Q: What is the target, and where does the binder sit?

A: It is a DUF306 domain-containing protein from Pseudomonadota. The modelled site spans strands, adjoining loop residues and a helical patch.

Q: The target sequence is: MAAAPDPAVLGAWRIEQARSEPLLDRSAARVDFGPDGQLAGNGSCNTLRGRYTLSGNTLKIGPIVTTRMACATPTMEQEDRVLTALERAATARVPPHGFLTLADADGAVLLRASRIGAKP

The starting nanobody is: QLQLVESGGGLVQAGGSLRLSCTASGSNKVMGWFRQGPGKEREFVAVIDWNDGSTYYVDSVKGRFTISRDNAKNTLYLQMNSLKSEDTAVYYCAASLGAIIGASFYWGKGTRVTVSS

This is the structural model for those sequences.
């Protein structure tokens, strides 16, 4: 059964947790799922842009390009966790409480995020 | 180690066209083009997923540049049309073994494109 895309995934999200680690306070990490399949955001230090597809809950993120800035080591390690989570993401869900959950193909949670601003 | 060899650069008048090529020596998952203009930092131009062919472009080249690949020849292309003086740069081929170009990836030596008025 083909499922319609979940429009709740659209819009801007503040990343709260990546690969089982909460993000540092005042992190810049975010993703924005545009309605035209464009992805924008920040991995903690570097901006990112690229493409995504979403069919029902099935998500594929890529290709992605990032800037190449250097930040403090804990921020760069956090960025690696965020980017790896985005690269591995296979599903996206937004349950009734409103947090975005990205998981890999095996169902392991990769990333959790809270919505920024109004639902589009 | 992945080797990338670019070709196709040259001198062209504004409004003209060029096609850049980049041959890769081995497997990759994403390839793209970056450029560095005089006195500027290297900037992203276009990227293509090697498996499914999906693409992403910087806004300033949309509609004028087309990235493509030939999987059999392991070759990346950039068709550049309606060239402007601000397109003058050294163009670098880049490749990644993952879905992300930016952090850890391979570069070519670059090919120079000069757009004259």
């Amino acid at each position: 059964m083909a499922a319609a895309p979940d429009p709740a995934v659209l819009g801007a999200w503040r990343i709260e947790q990546a690969r089982s680690e909460p993000l540092l306070d005042r992190s810049a990490a975010r993703v924005d799922f545009g309605p035209d399949g464009q992805l924008a955001g920040n991995g903690s230090c570097n901006t990112l842009r690229g493409r995504y597809t979403l069919s029902g809950n099935t998500l594929k993120i890529g290709p992605i390009v990032t800037t190449r800035m250097a930040c403090a080591t804990p921020t760069m390690e956090q960025e690696d966790r965020v980017l790896t989570a985005l690269e591995r993401a296979a599903t996206a869900r937004v349950p009734p409480h409103g947090f975005l959950t990205l998981a890999d193909a095996d169902g392991a949670v990769l990333l959790r995020a809270s919505r920024i601003g109004a639902k589009p | 180690q992945l080797q990338l060899v670019e070709s196709g650069g040259g001198l062209v008048q504004a409004g003209g066209s060029l096609r850049l090529s980049c041959t890769a020596s081995g497997s990759n998952k994403v390839m793209g083009w970056f450029r560095q203009g005089p006195g500027k930092e290297r900037e992203f131009v276009a990227v293509i997923d090697w498996n499914d062919g999906s693409t992403y472009y910087v806004d300033s080249v949309k509609g004028r540049f087309t990235i493509s690949r030939d999987n059999a020849k392991n070759t990346l292309y950039l068709q550049m049309n309606s060239l402007k003086s601000e397109d003058t740069a050294v163009y670098y081929c880049a490749a990644s073994l993952g879905a992300i170009i930016g952090a850890s990836f391979y570069w070519g030596k670059g090919t120079r494109v000069t757009v004259s008025s």

How should I read the comparisons?

A: All structures and outcomes are computed, and none is confirmed by experiment. Each variant adds one binder mutation to the current lead, initially the starting design. Numbering is sequential along each chain, not by an antibody scheme.

Q: Binder Tyr56 rests against target Arg49, Gly50 and Arg51. Does the Y56Q variant lose affinity?

A: No, predicted affinity is preserved, and the lead stays. Gln56 keeps the Gly50 and Arg51 contacts and hydrogen-bonds to the target's Pro63 backbone, which, with contacts gained elsewhere, may offset the lost ring.

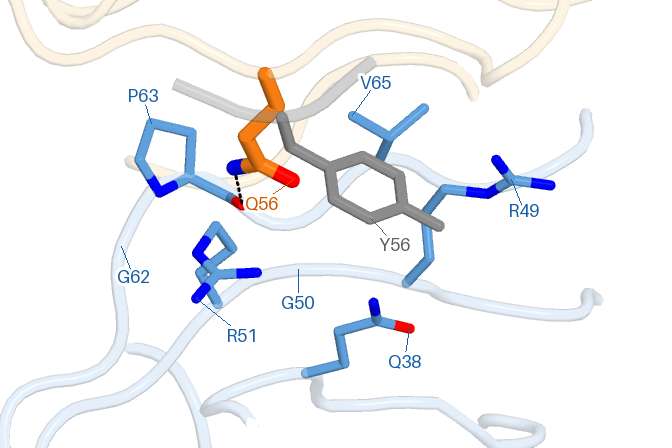
Y56Q near target Arg49, Arg51 and Pro63, with the old side chain gray, the new orange and target residues blue. Each close-up shows one of several predicted models, with close polar atoms joined by dashes; only those that persist from model to model count as bonds in the text.

Q: What does Y56R, replacing the same tyrosine, do to complex formation?

A: It is predicted to be strongly disfavoured, with no reliable pose. Target Arg49 and Arg51 probably repel another positive charge.

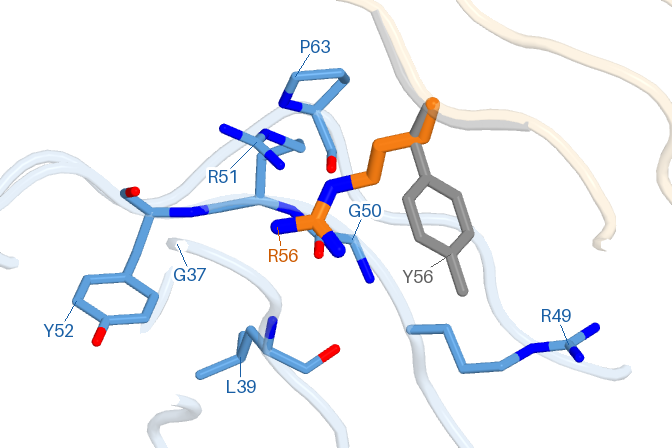
Y56R overlaid on the lead's pose, near target Arg49 and Arg51.

Q: Binder Asp52 forms a salt bridge with target Lys60. Does D52Y outperform the current lead?

A: No, they are predicted to perform alike. Tyr52 lies against Lys60, perhaps trading charge pairing for packing.

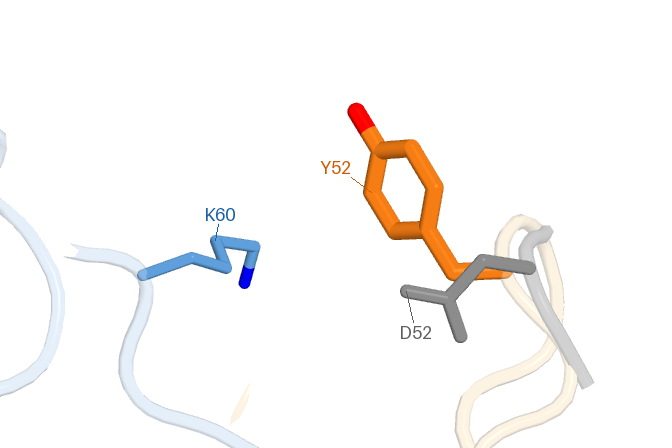
D52Y beside target Lys60.

Q: Binder Ile100 nestles against target Ile64 and Leu83. How does I100H affect the bound state?

A: The modelled bound state is destabilised, and its pose is uncertain. Polar histidine probably suits these hydrophobic neighbours poorly.

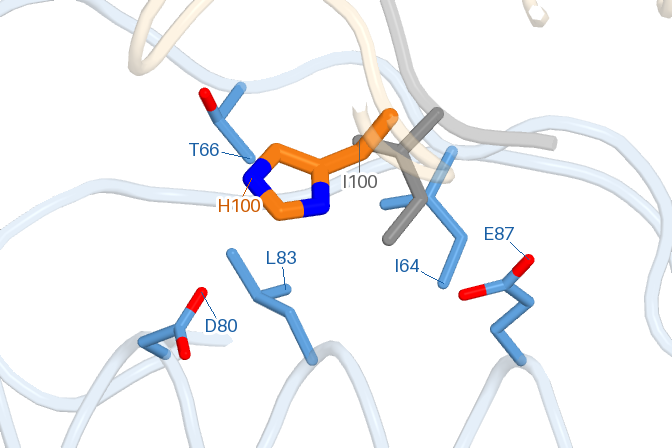
I100H near target Ile64, Leu83 and Glu87.

Q: Is I100W, at that same contact, a tighter or looser binder?

A: Looser, in the prediction, with no dependable placement. Tryptophan is hydrophobic too, so the patch seems to need isoleucine's size or shape.

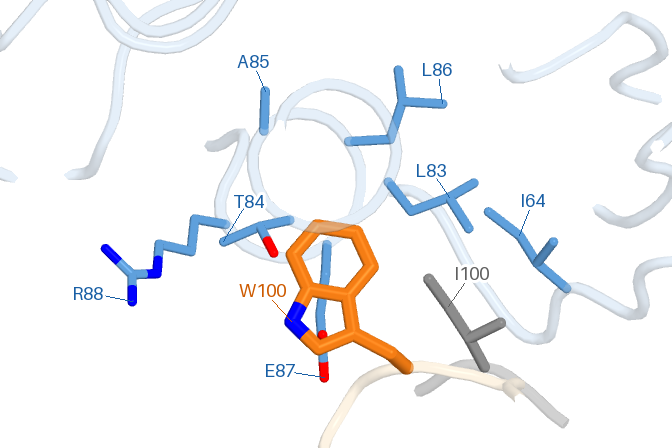
I100W overlaid on the lead's pose, near target Ile64 and Leu83.

Q: Returning to binder Asp52 and its bridge to target Lys60, how does binding shift with D52Q?

A: Predicted binding doesn't shift. Gln52 makes no lasting target contact, suggesting that this bridge is dispensable.

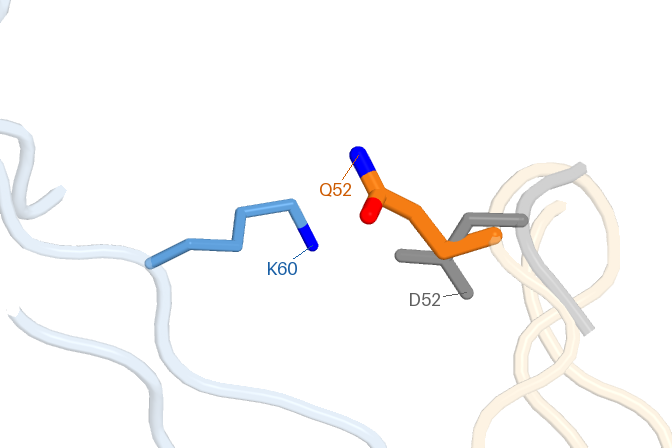
D52Q beside target Lys60.

Q: Binder Gly102 hydrogen-bonds through its backbone to target Arg68. Does G102D lose affinity?

A: Yes, predicted affinity falls sharply, and no clear pose emerges. The loop may need glycine's flexibility or small size here.

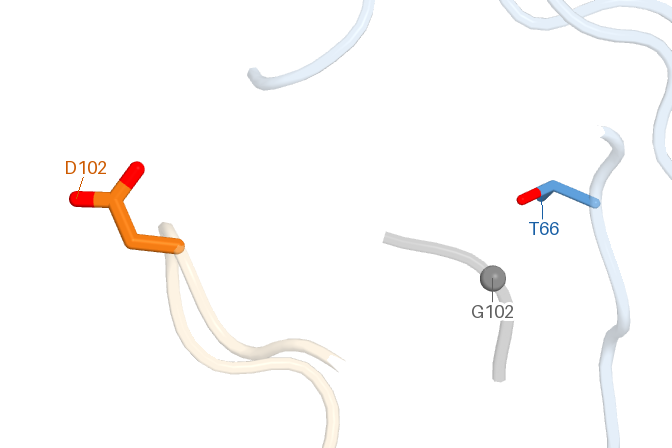
G102D overlaid on the lead's pose, near target Thr66.

Q: Binder Gly98 only grazes target Glu87. What is expected of complex formation with G98P?

A: It is predicted to be heavily disfavoured, without a settled pose. Proline restricts the backbone and may distort the binding loop that follows.

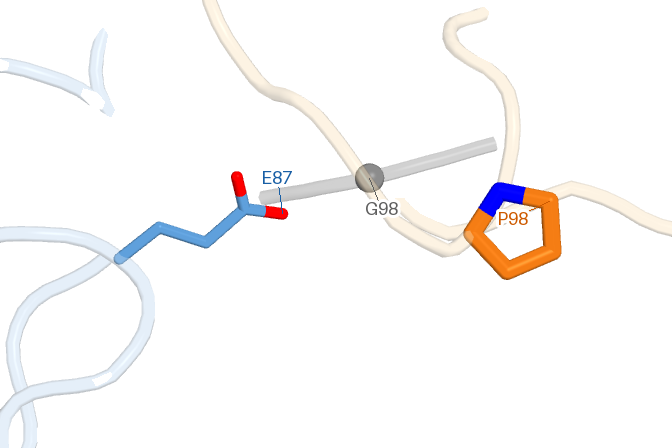
G98P overlaid on the lead's pose, near target Glu87.

Q: Binder Asp49 also forms a salt bridge with target Lys60. Does D49N outperform the current lead?

A: No, it is predicted to underperform, and its placement is unreliable. Asparagine is similar in size but neutral, so charge seems to matter more here than at position 52.

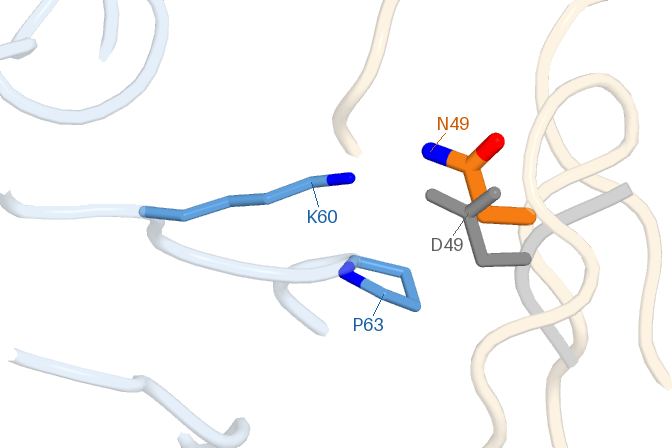
D49N near target Lys60 and Pro63.

Q: Binder Ile101 pairs backbone to backbone with target Ile64 and Thr66. What is the impact of I101Y?

A: The modelled bound state is greatly destabilised, leaving no trustworthy pose. A bulky ring may keep the backbones too far apart to hydrogen-bond.

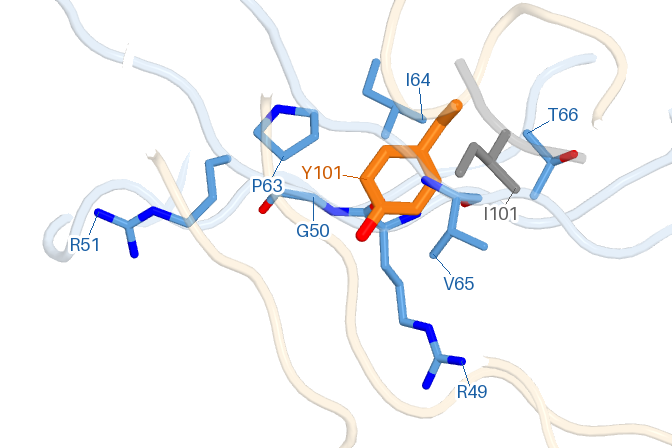
I101Y overlaid on the lead's pose, near target Ile64, Val65 and Thr66.

Q: Binder Val47 sits against target Pro63. Is V47Y tighter or looser?

A: Neither; predicted affinity matches the lead, still the starting design. Tyr47 touches target Pro63 and Val65 and hydrogen-bonds to the Pro63 backbone, possibly offsetting the cost of its bulk.

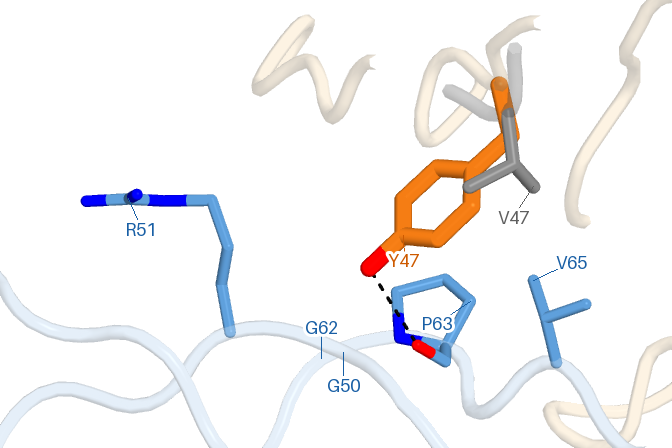
V47Y near target Pro63 and Val65.

Q: Binder Asn51 has no persistent target contact. How does binding shift with N51D?

A: Predicted binding shifts upward, and this variant becomes the current lead. Asp51 has no stable partner either, although binder Asp49 now touches target Pro63. The contacts don't clearly explain the gain.

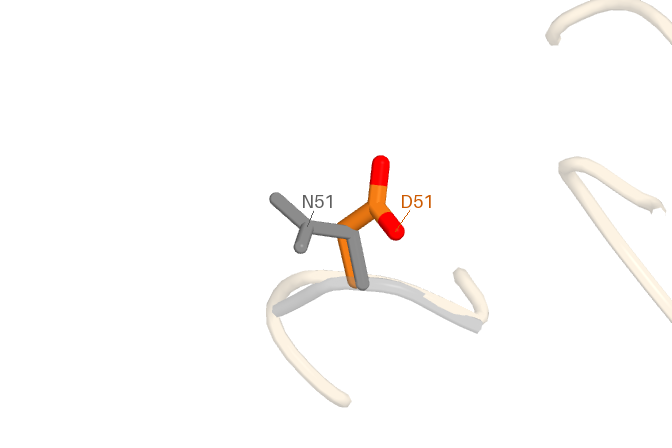
N51D, with no target residue close enough to draw.

Q: With Asp51 carried forward, does V47F, replacing the valine against target Pro63, lose affinity?

A: Yes, much of the predicted affinity is lost, and the pose is unresolved. Phenylalanine may bring tyrosine's bulk without its compensating hydrogen bond, though the two variants also differ at position 51.

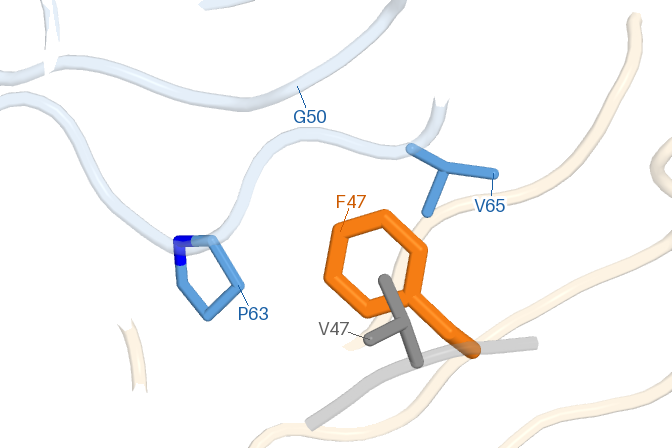
V47F near target Gly50, Pro63 and Val65.

Q: Binder Phe105 leans on target Arg68. What does F105D do to complex formation?

A: It is predicted to be favoured, so F105D joins the lead. Asp105 holds no steady contact, while binder Ile101 gains packing against target Val65. A negative charge may suit the surroundings of Arg68.

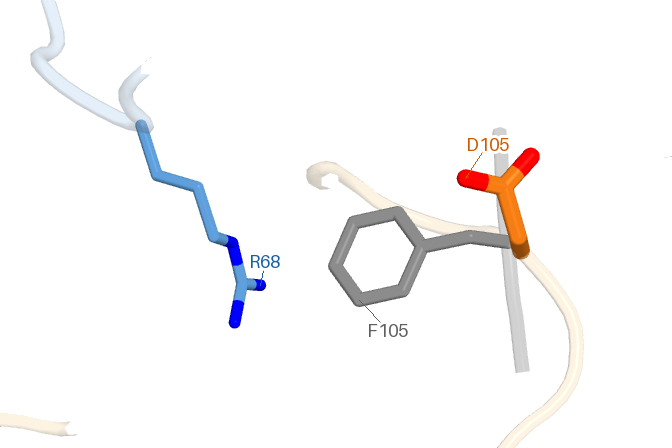
F105D beside target Arg68.

Q: Binder Val30 touches target Pro63. Does V30G outperform the current lead?

A: No, it underperforms in the prediction. Gly30 loses that contact, and binder Ile101 no longer packs against target Val65. Valine probably helps seat the binder.

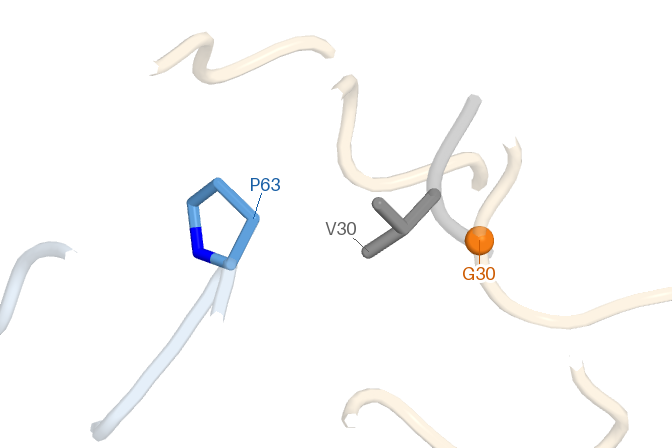
V30G beside target Pro63.

Q: Binder Ala103 just brushes target Thr66 and Arg68. How does A103R affect the bound state?

A: The modelled bound state is greatly stabilised, making this the current lead. Arg103 forms salt bridges with target Asp80 and Glu87, hydrogen-bonds to Thr84 and the Asp80 backbone, and lies against Leu83. Binder Asp105 now pairs with target Arg68, although Ile101 loses its Val65 packing. Arginine's reach and charge probably let it anchor the loop to the acidic helical patch.

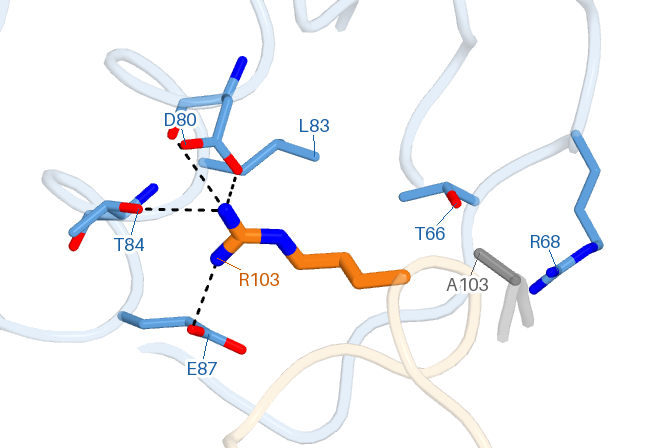
A103R near target Asp80, Leu83, Thr84 and Glu87.

Q: Is R103Q, replacing that arginine at target Asp80 and Glu87, tighter or looser?

A: Looser, as predicted against the new lead. Gln103 hydrogen-bonds instead to target Thr66, Glu79 and the Thr67 backbone. Binder Tyr56 and Ile101 gain contact with target Val65, but Asp105 loses its bridge. Neutral contacts appear to replace the charged ones only partly.

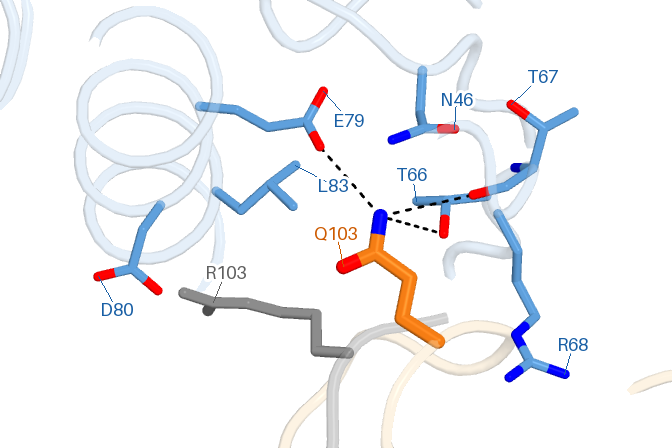
R103Q near target Thr66, Thr67, Glu79 and Asp80.

Q: How does binding shift with R103S, replacing the same arginine?

A: Predicted binding shifts far downward. Ser103 only skims target Thr66 and Arg68, and the binder's Asp105 bridge disappears, though Ile101 regains its Val65 contact. Serine is uncharged and probably too short to reach the helical patch.

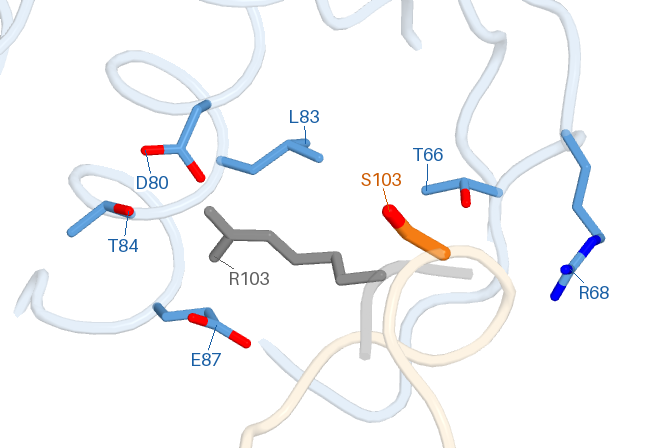
R103S near target Thr66, Arg68, Asp80 and Glu87.

Q: Which design ranks best overall?

A: The one carrying N51D, F105D and A103R. It ranks far above the start, with a confidently predicted interface.

Its sequence is: QLQLVESGGGLVQAGGSLRLSCTASGSNKVMGWFRQGPGKEREFVAVIDWDDGSTYYVDSVKGRFTISRDNAKNTLYLQMNSLKSEDTAVYYCAASLGAIIGRSDYWGKGTRVTVSS

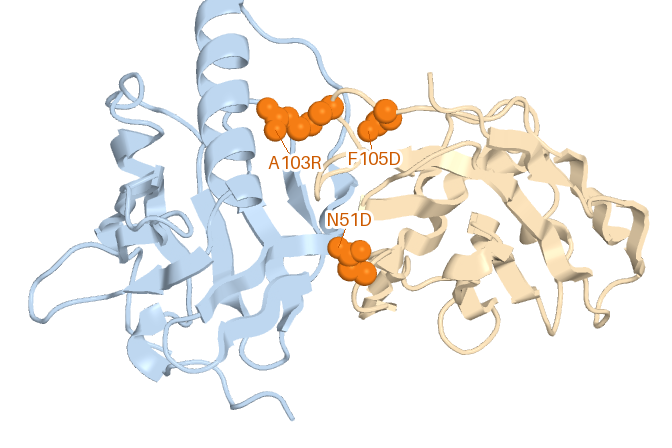
The final complex, with the target pale blue, the binder pale orange and the N51D, F105D and A103R side chains as orange spheres.

Q: What does this target want from a binder?

A: The predictions favour a binder loop whose backbone, at Ala99 and Ile101, pairs with target Ile64 and Thr66. Around it, they favour isoleucine at 100 against target Ile64 and Leu83, and arginine at 103 reaching target Asp80 and Glu87. Aspartate is preferred at binder positions 49 and 105, facing target Lys60 and Arg68, and at 51 for less clear reasons. Binder Val30, Phe34, Phe44 and Val47 supply hydrophobic cover for target Pro63 and Val65.

On the binder, position 52 tolerates tyrosine or glutamine, 56 glutamine and 47 tyrosine. The predictions argue against arginine at 56, phenylalanine at 47, glycine at 30, bulky rings at 100 or 101, proline in place of Gly98 and aspartate in place of Gly102.